Student: The target is a lipoprotein, and the site is lined mostly with oily side chains from helices and strands. How does a 70-residue minibinder with two helices cover such a surface without stranding polar groups away from water?

Target: MKILFIIAALFLTACNATQGMSVYSFTNADVESLLTKQLPKLSEQVSLMGLPVEFDVNDVSVNIGPENRDVVVLGADSSANISAFALKYPVRLKLQIEGSPFYDSEKKAVFLRNIKLLDSSVDAGGFKGNLGALDEQAMDIINRFLAVNPVYELNMNDPKMALLSKLPLDMKVVAGAIKLVPRL

Starting binder: NPPSASAIVVVIAVFFIIALAEAIGRIILKLKKKNGGDDDDDDEEIFEKIKKSTLKAAEEFLADYQKKNQ

The two are predicted to dock like this:
Amino acid sequence: MKILFIIAALFLTACNATQGMSVYSFTNADVESLLTKQLPKLSEQVSLMGLPVEFDVNDVSVNIGPENRDVVVLGADSSANISAFALKYPVRLKLQIEGSPFYDSEKKAVFLRNIKLLDSSVDAGGFKGNLGALDEQAMDIINRFLAVNPVYELNMNDPKMALLSKLPLDMKVVAGAIKLVPRL
Amino acid sequence: NPPSASAIVVVIAVFFIIALAEAIGRIILKLKKKNGGDDDDDDEEIFEKIKKSTLKAAEEFLADYQKKNQ
Repeated sequence: MKILFIIAALFLTACNATQGMSVYSFTNADVESLLTKQLPKLSEQVSLMGLPVEFDVNDVSVNIGPENRDVVVLGADSSANISAFALKYPVRLKLQIEGSPFYDSEKKAVFLRNIKLLDSSVDAGGFKGNLGALDEQAMDIINRFLAVNPVYELNMNDPKMALLSKLPLDMKVVAGAIKLVPRL
Repeated sequence: NPPSASAIVVVIAVFFIIALAEAIGRIILKLKKKNGGDDDDDDEEIFEKIKKSTLKAAEEFLADYQKKNQ
């Protein structure tokens, strides 16, 4: 009777351990921290496009797996000053975009696919509103770029990550996190 | 490595550039309308020129990013 009870407990533990553990996890906070470290670079990249604007990103937000959907929602809040005719026109921009994350085991990297503009808010020089749907050509350019440029790569110099990359992993999107889990 | 500009940061920048171009276009049309010259053909031409120039600039910017990260 005690031996049978111990065997049953071991089976229950083994079944739950594999399902309840992820090999690697990316939370909302983890992704927000990475993007926040790159805010100064975002401002520099806008300046490098040569537009007559002063541009700052004020805040970035990440919402992984809203409404049990396999997506990541990224929010960005920015301010700009457009220089025209010796005047400055202040602009406030807020954007929300959605992307579908995908893990490529050969490239050992996470990609975003099917980028969509969910929401926009523009407040500029007496104009208040939104962008509506962006031009399909613009969205095609963005989606083509992200198809070949990963948003995260496993660090192969880390022995744990190198071993992780050899596992048959599935990616799962849950509320607040992206997880890489063993494929069984 | 993770400290370099991520591809998603570059995409966010492209989204903001497109949004700024739209805002600039609407400001130009508002100023043109106050000066009494409102011709719908001219308005659409201005928007199309702005859109075309903006998309070309975005494509070049993304291509330069890919070159540097090959």

Tutor: Each design tests that against the baseline, the best binder so far. All structures and binding changes here come from computer prediction, not from the lab.

Student: What happens with the binder's Phe16 to Met, in the first helix?

Tutor: Predicted binding is weaker, so the starting binder remains the baseline. Met reaches the same target residues as Phe: Phe55, Ala76, Ser78, Leu93 and Leu95. Its flexible chain may fit these strands less snugly, but the contacts don't settle the cause.

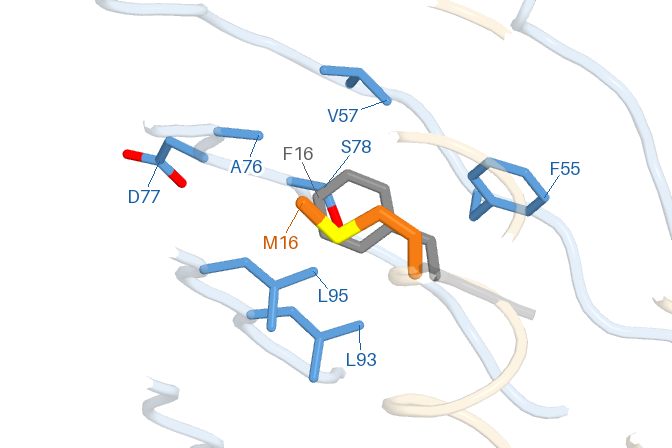
Phe16 to Met near the target's Phe55, Leu93 and Leu95, with the old side chain gray, the new one orange and target residues blue. Here and below, any dashes link polar atoms that lie close in one sampled model; the text follows the consensus of the predictions, so the two can differ.

Student: And Leu62 to Arg, in the second helix?

Tutor: The calculation strongly disfavors it. Leu rests against the target's Phe145, whereas with Arg no reliable complex emerges. A charge is probably hard to accommodate on that oily patch.

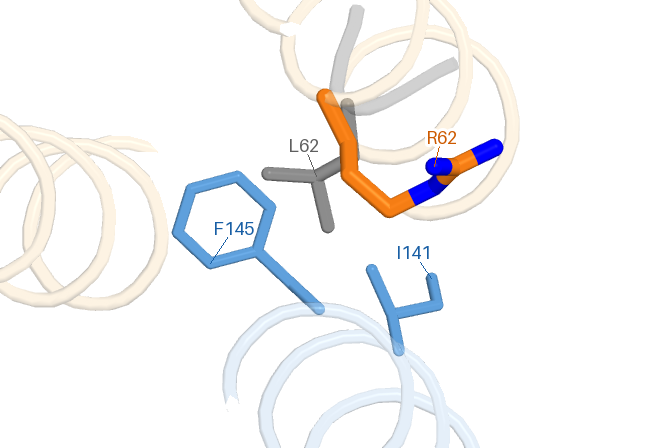
Leu62 to Arg beside the target's Ile141 and Phe145.

Student: What about Ser4 to Phe, in the opening loop?

Tutor: Predicted affinity is lower. Ser only grazes the target's Gln38, while Phe meets its Val31, Val151 and Tyr152 and forms a backbone hydrogen bond with Val151. However, binder Ala7 loses the target's Phe145 and Asn149, so the new contacts may come at the expense of existing ones.

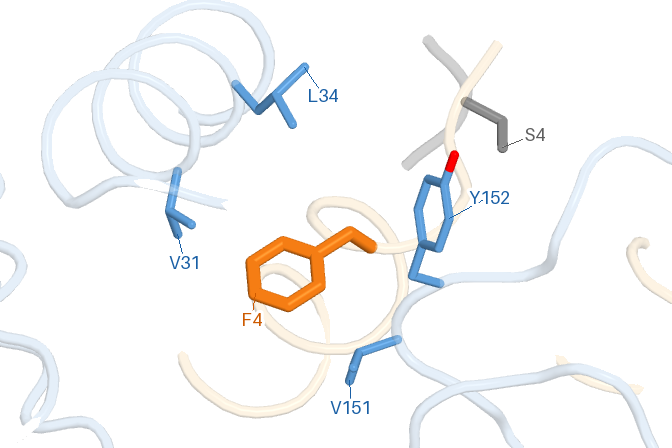
Ser4 to Phe near the target's Val31, Val151 and Tyr152, with the old binder laid onto the new pose.

Student: Suppose we combine Phe15 to Trp, Phe16 to Tyr, Ala58 to Gly and Tyr65 to His.

Tutor: That is computed to be very unfavorable, with no dependable pose. Binder Phe15 normally nestles among the target's Ile97, Ile115, Leu117, Leu134, Met139 and Ile142. Trp could crowd that pocket, and Gly could loosen the second helix, but no substitution can be singled out.

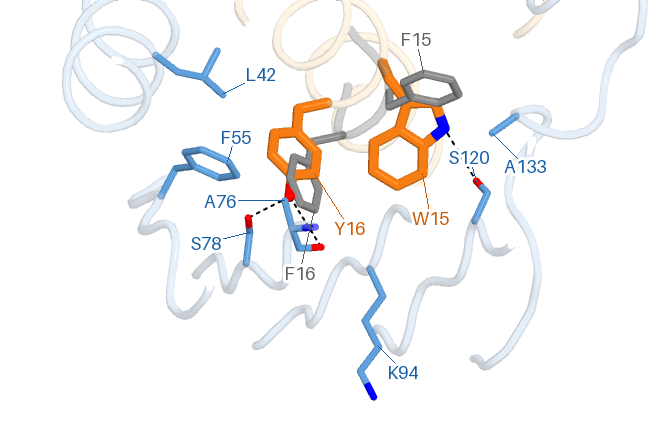
Phe15 to Trp and Phe16 to Tyr, with target residues including Leu42, Phe55 and Ser78.

Student: How about Val11 to Gln, Phe61 to Ser and Leu62 to Phe?

Tutor: Predicted binding is far weaker, and the binder's placement becomes uncertain. In the baseline, Val11 touches the target's Ile142, Phe145 and Leu146, and Phe61 its Gln45 and Met49. Making both polar plausibly costs hydrophobic burial; Phe62's own effect can't be separated.

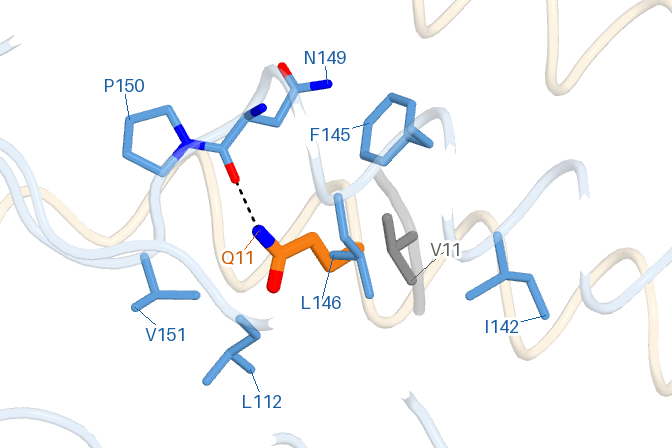
Val11 to Gln near the target's Ile142, Phe145 and Leu146.

Student: What does Leu55 to Asp do?

Tutor: Its predicted effect is negative. Leu lies against the target's Gln137, Ala138 and Ile141. Asp gives up that packing and sits near the target's Asp135, where like charges probably repel.

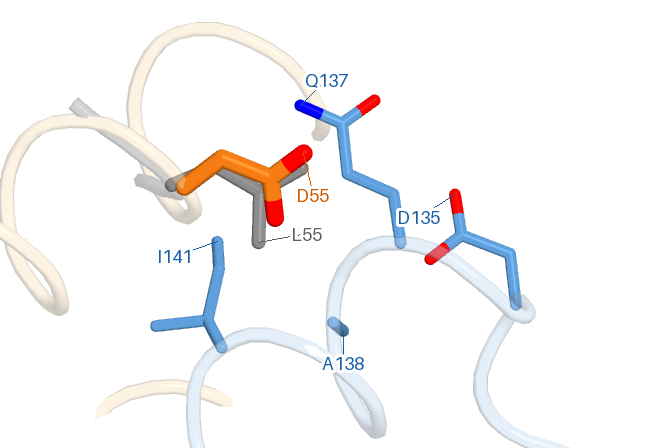
Leu55 to Asp beside the target's Asp135, Gln137, Ala138 and Ile141.

Student: And Phe16 to Tyr, Ala23 to Leu, Lys30 to Phe and Leu62 to Arg together?

Tutor: They are heavily disfavored by the calculation, which finds no convincing arrangement. Arg62 had that effect alone, so we learn little about the other substitutions.

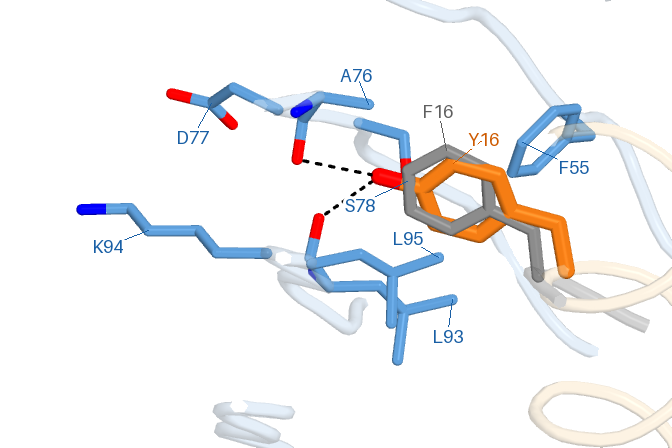
Phe16 to Tyr among the target's Phe55, Ser78, Leu93 and Leu95.

Student: What about Ala58 to Trp by itself?

Tutor: Predicted affinity is much lower. Ala only brushes the target's Met49, and Trp leaves no trustworthy pose. Perhaps the large ring doesn't fit: light contact need not mean spare room.

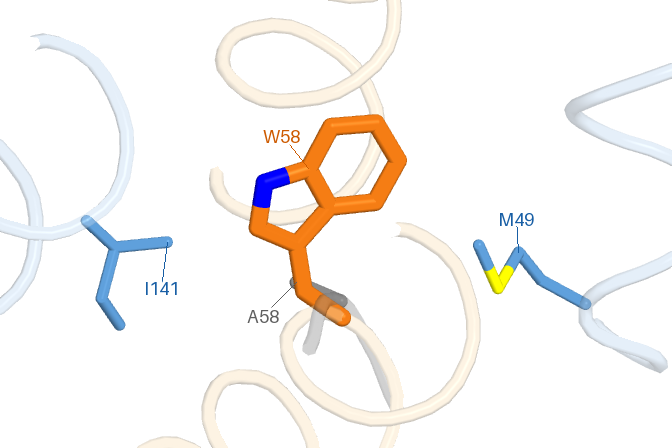
Ala58 to Trp near the target's Met49 and Ile141.

Student: How do Phe16 to Ala, Ile18 to Met, Lys30 to Gln and Gln66 to Glu fare?

Tutor: The set is computed to be unfavorable. Met18 gains packing against the target's Leu134, Ala138 and Ile142, and Glu66 hydrogen-bonds to its Asn149. But Gln30 makes no lasting contact, and Ala16 scarcely reaches the target's Leu93 and Leu95. The space Phe vacates may outweigh the gains.

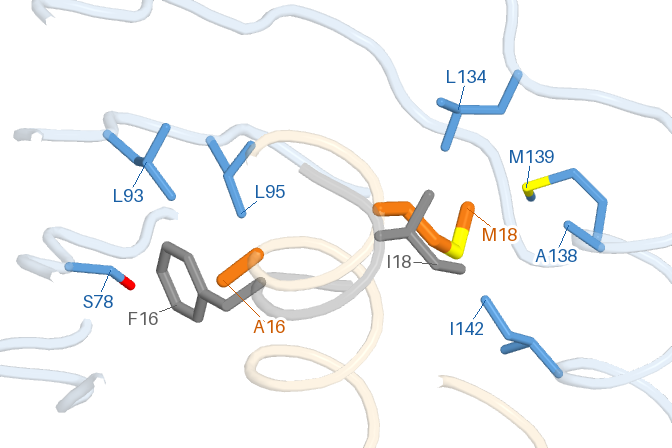
Phe16 to Ala and Ile18 to Met near the target's Leu93, Leu95, Leu134 and Ile142.

Student: And Phe16 to Gln, Leu20 to Phe and Glu22 to Asp?

Tutor: Predicted binding weakens. Gln16 hydrogen-bonds to the target's Ser78 but loses its Ala76 and Leu95. Phe20 spreads farther over the strands than Leu, while Asp22 lets go of target Leu131. One hydrogen bond may not repay placing an amide in oily surroundings, though the causes are entangled.

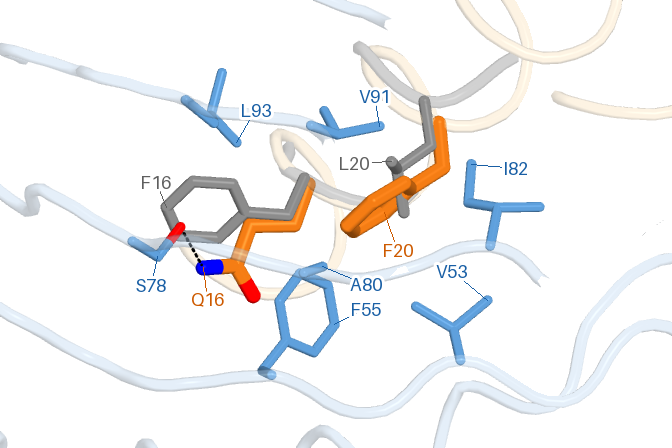
Phe16 to Gln and Leu20 to Phe near the target's Phe55, Ser78, Ile82 and Leu93.

Student: What about Ala13 to Leu, in the first helix?

Tutor: Predicted affinity is higher, and this becomes the baseline. Ala contacts only the target's Leu42, while Leu also reaches its Leu39, Ser43 and Val46. The longer side chain apparently fills available space.

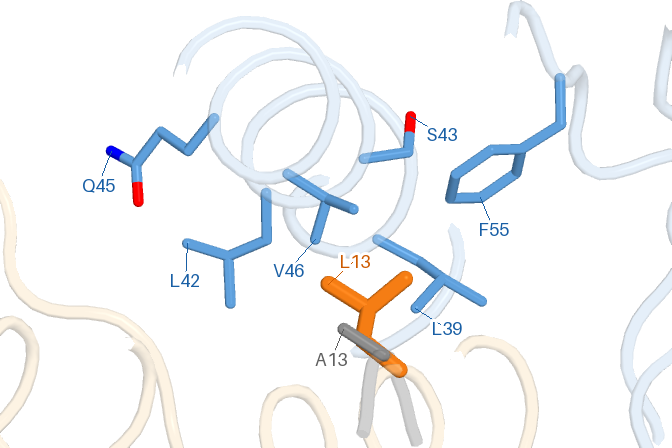
Ala13 to Leu beside the target's Leu39, Leu42, Ser43 and Val46.

Student: On that baseline, what of Phe16 to Tyr, Ile18 to Pro and Glu22 to Asp?

Tutor: The predicted effect is strongly negative, with no credible complex. Ile18 and Glu22 have little target contact to lose, but proline lacks the backbone NH a helix needs and may kink this one. Tyr16 appears in several much weaker predictions, though never alone, so its role is unresolved.

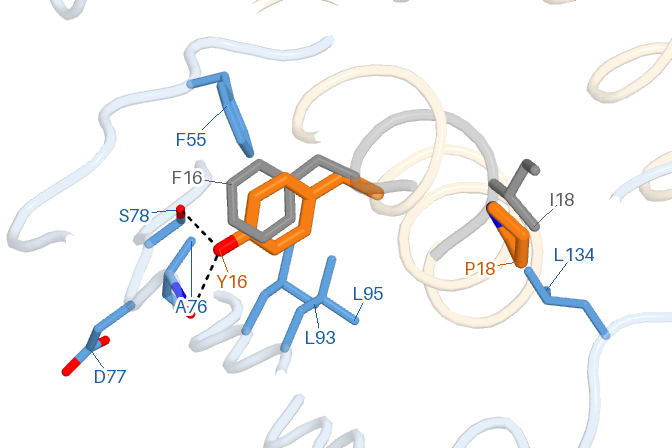
Phe16 to Tyr and Ile18 to Pro near the target's Phe55, Leu93 and Leu134.

Student: And Glu22 to Gln, Lys30 to Arg, Leu55 to Phe and Ala57 to Lys?

Tutor: The calculation disfavors them. Gln22 settles against the target's Leu131, but Arg30 loses Lys's hydrogen bond to the backbone of target Gly125, and Phe55 in the binder loses target Gln137. Lys57, like Ala, hardly contacts target Met49. Either loss could contribute.

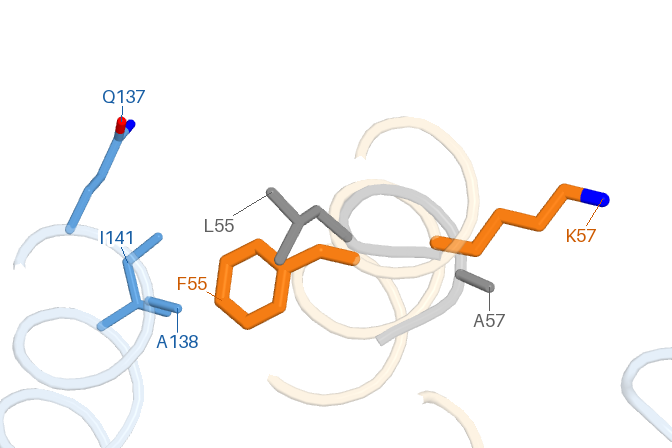
Leu55 to Phe and Ala57 to Lys, with the target's Gln137, Ala138 and Ile141.

Student: What happens with Leu13 to Gln, Phe16 to Ile, Ala57 to Ile and Gln66 to Glu?

Tutor: Predicted binding is stronger, and all four enter the baseline. Gln13 trades some of Leu's packing for hydrogen bonds to the backbone of the target's Lys41 and Leu42, which may satisfy its amide. Ile16 retains only the target's Phe55 and Ser78, so an aromatic ring is apparently not essential here. Ile57 reaches target Leu48, and Glu66 packs against target Phe145 and bonds to Asn149. The credit belongs to the combination.

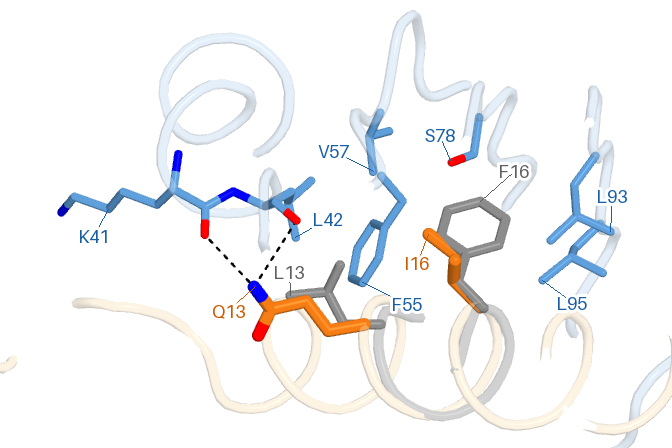
Leu13 to Gln and Phe16 to Ile near the target's Lys41, Leu42, Phe55 and Ser78.

Student: How about Ala7 to Glu?

Tutor: It is computed to be unfavorable. Glu keeps Ala's contact with the target's Phe145 and adds its Asn149, Pro150 and Val151, but binder Tyr65 loses Asn149. Partly burying a carboxylate without a charged partner may cost more than the packing returns.

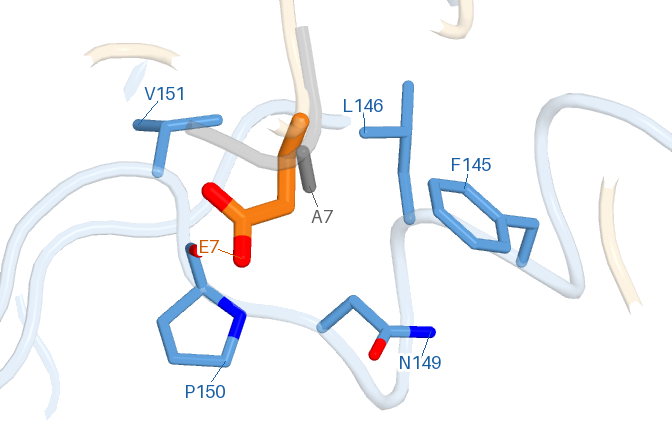
Ala7 to Glu beside the target's Phe145, Asn149, Pro150 and Val151.

Student: And Ala23 to Val, Ser53 to Glu and Leu62 to Phe?

Tutor: The predicted effect is positive, so these carry forward into the baseline. Val23 and Glu53 replace residues that made only glancing contact: Val meets the target's Val91, while Glu lies against its Leu48 and hydrogen-bonds to the Met49 backbone. Phe62 adds target Ile142 to Leu's partners, Ile141 and Phe145. A flat, nonpolar ring plausibly suits that patch, but Phe62 also appeared in a strongly disfavored set and is never isolated.

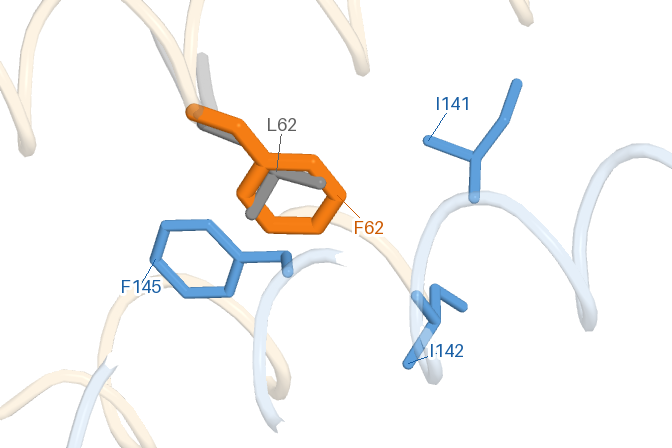
Leu62 to Phe against the target's Ile141, Ile142 and Phe145.

Student: What about Ile12 to Lys, Phe15 to Tyr and Glu66 to Gln?

Tutor: Predicted affinity is far lower. Lys12 leaves the target's Leu42 and hovers near mostly nonpolar residues. Tyr15 gains target Leu95 but loses Ile97, Ile115 and Leu134, and Gln66 drops the bond to target Asn149. Putting a charge and a hydroxyl into oily surroundings is a plausible part of the penalty.

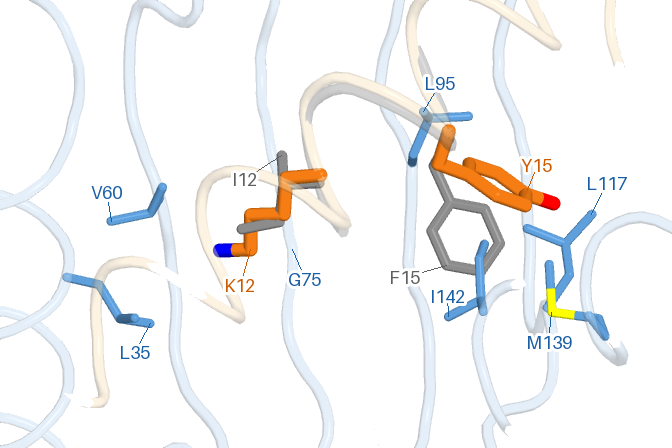
Ile12 to Lys and Phe15 to Tyr near the target's Leu35, Val60, Leu117 and Ile142.

Student: And Ala5 to Leu, Phe15 to Ile and Ile24 to Val?

Tutor: Predicted binding is essentially unchanged, and the baseline stays. Leu5, like Ala, only skims the target. Ile15 keeps the target's Ile97, Leu134 and Ile142, losing the rest of Phe's pocket, and Val24 loses target Met49. Smaller nonpolar residues seem tolerated together, perhaps because neighbors repack.

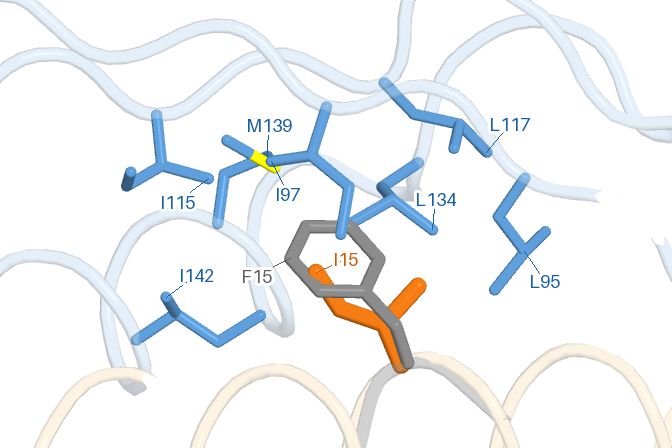
Phe15 to Ile among the target's Ile97, Leu117, Leu134 and Ile142.

Student: Which design comes out best overall?

Tutor: The current baseline, with Gln13, Ile16, Val23, Glu53, Ile57, Phe62 and Glu66. Its predicted binding is far stronger than the starting binder's, and its interface is modelled with confidence.

Final binder: NPPSASAIVVVIQVFIIIALAEVIGRIILKLKKKNGGDDDDDDEEIFEKIKKETLKIAEEFFADYEKKNQ

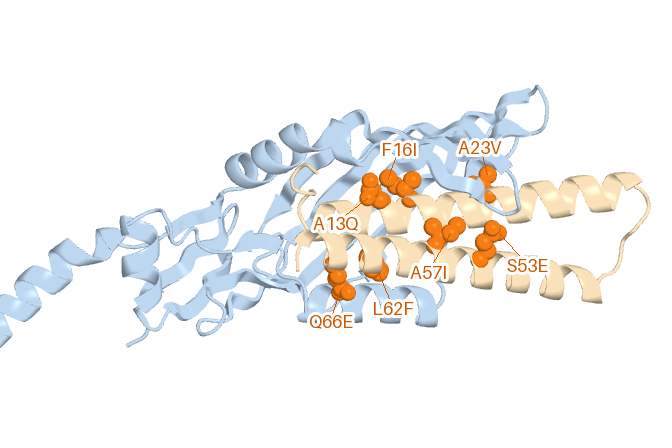
The final complex, with the target pale blue, the binder pale orange and side chains that differ from the start as orange spheres.

Student: So what does this target want from a binder?

Tutor: The predictions favor a largely nonpolar first helix. Binder Val11 and Phe15 cover the region around the target's Ile142, while Ile16 and Leu20 face the strands around its Phe55. Position 15 accommodates Phe or Ile, and position 16 Phe or, in combination, Ile. Position 13 is favored with something longer than Ala, either Leu for packing or Gln with backbone partners.

On the second helix, they favor Leu at 55 and Leu or Phe at 62, against the target helix bearing Ile141 and Phe145. Polar residues appear in favored sets where they find hydrogen bonds, as Glu53 and Glu66 do.

They argue against Glu at 7, Asp at 55, Arg at 62, Phe at 4, Met at 16 and Trp at 58. With less certainty, since these came in combinations, they also discourage polar groups at 11, 12, 15 and 16 and proline within the first helix.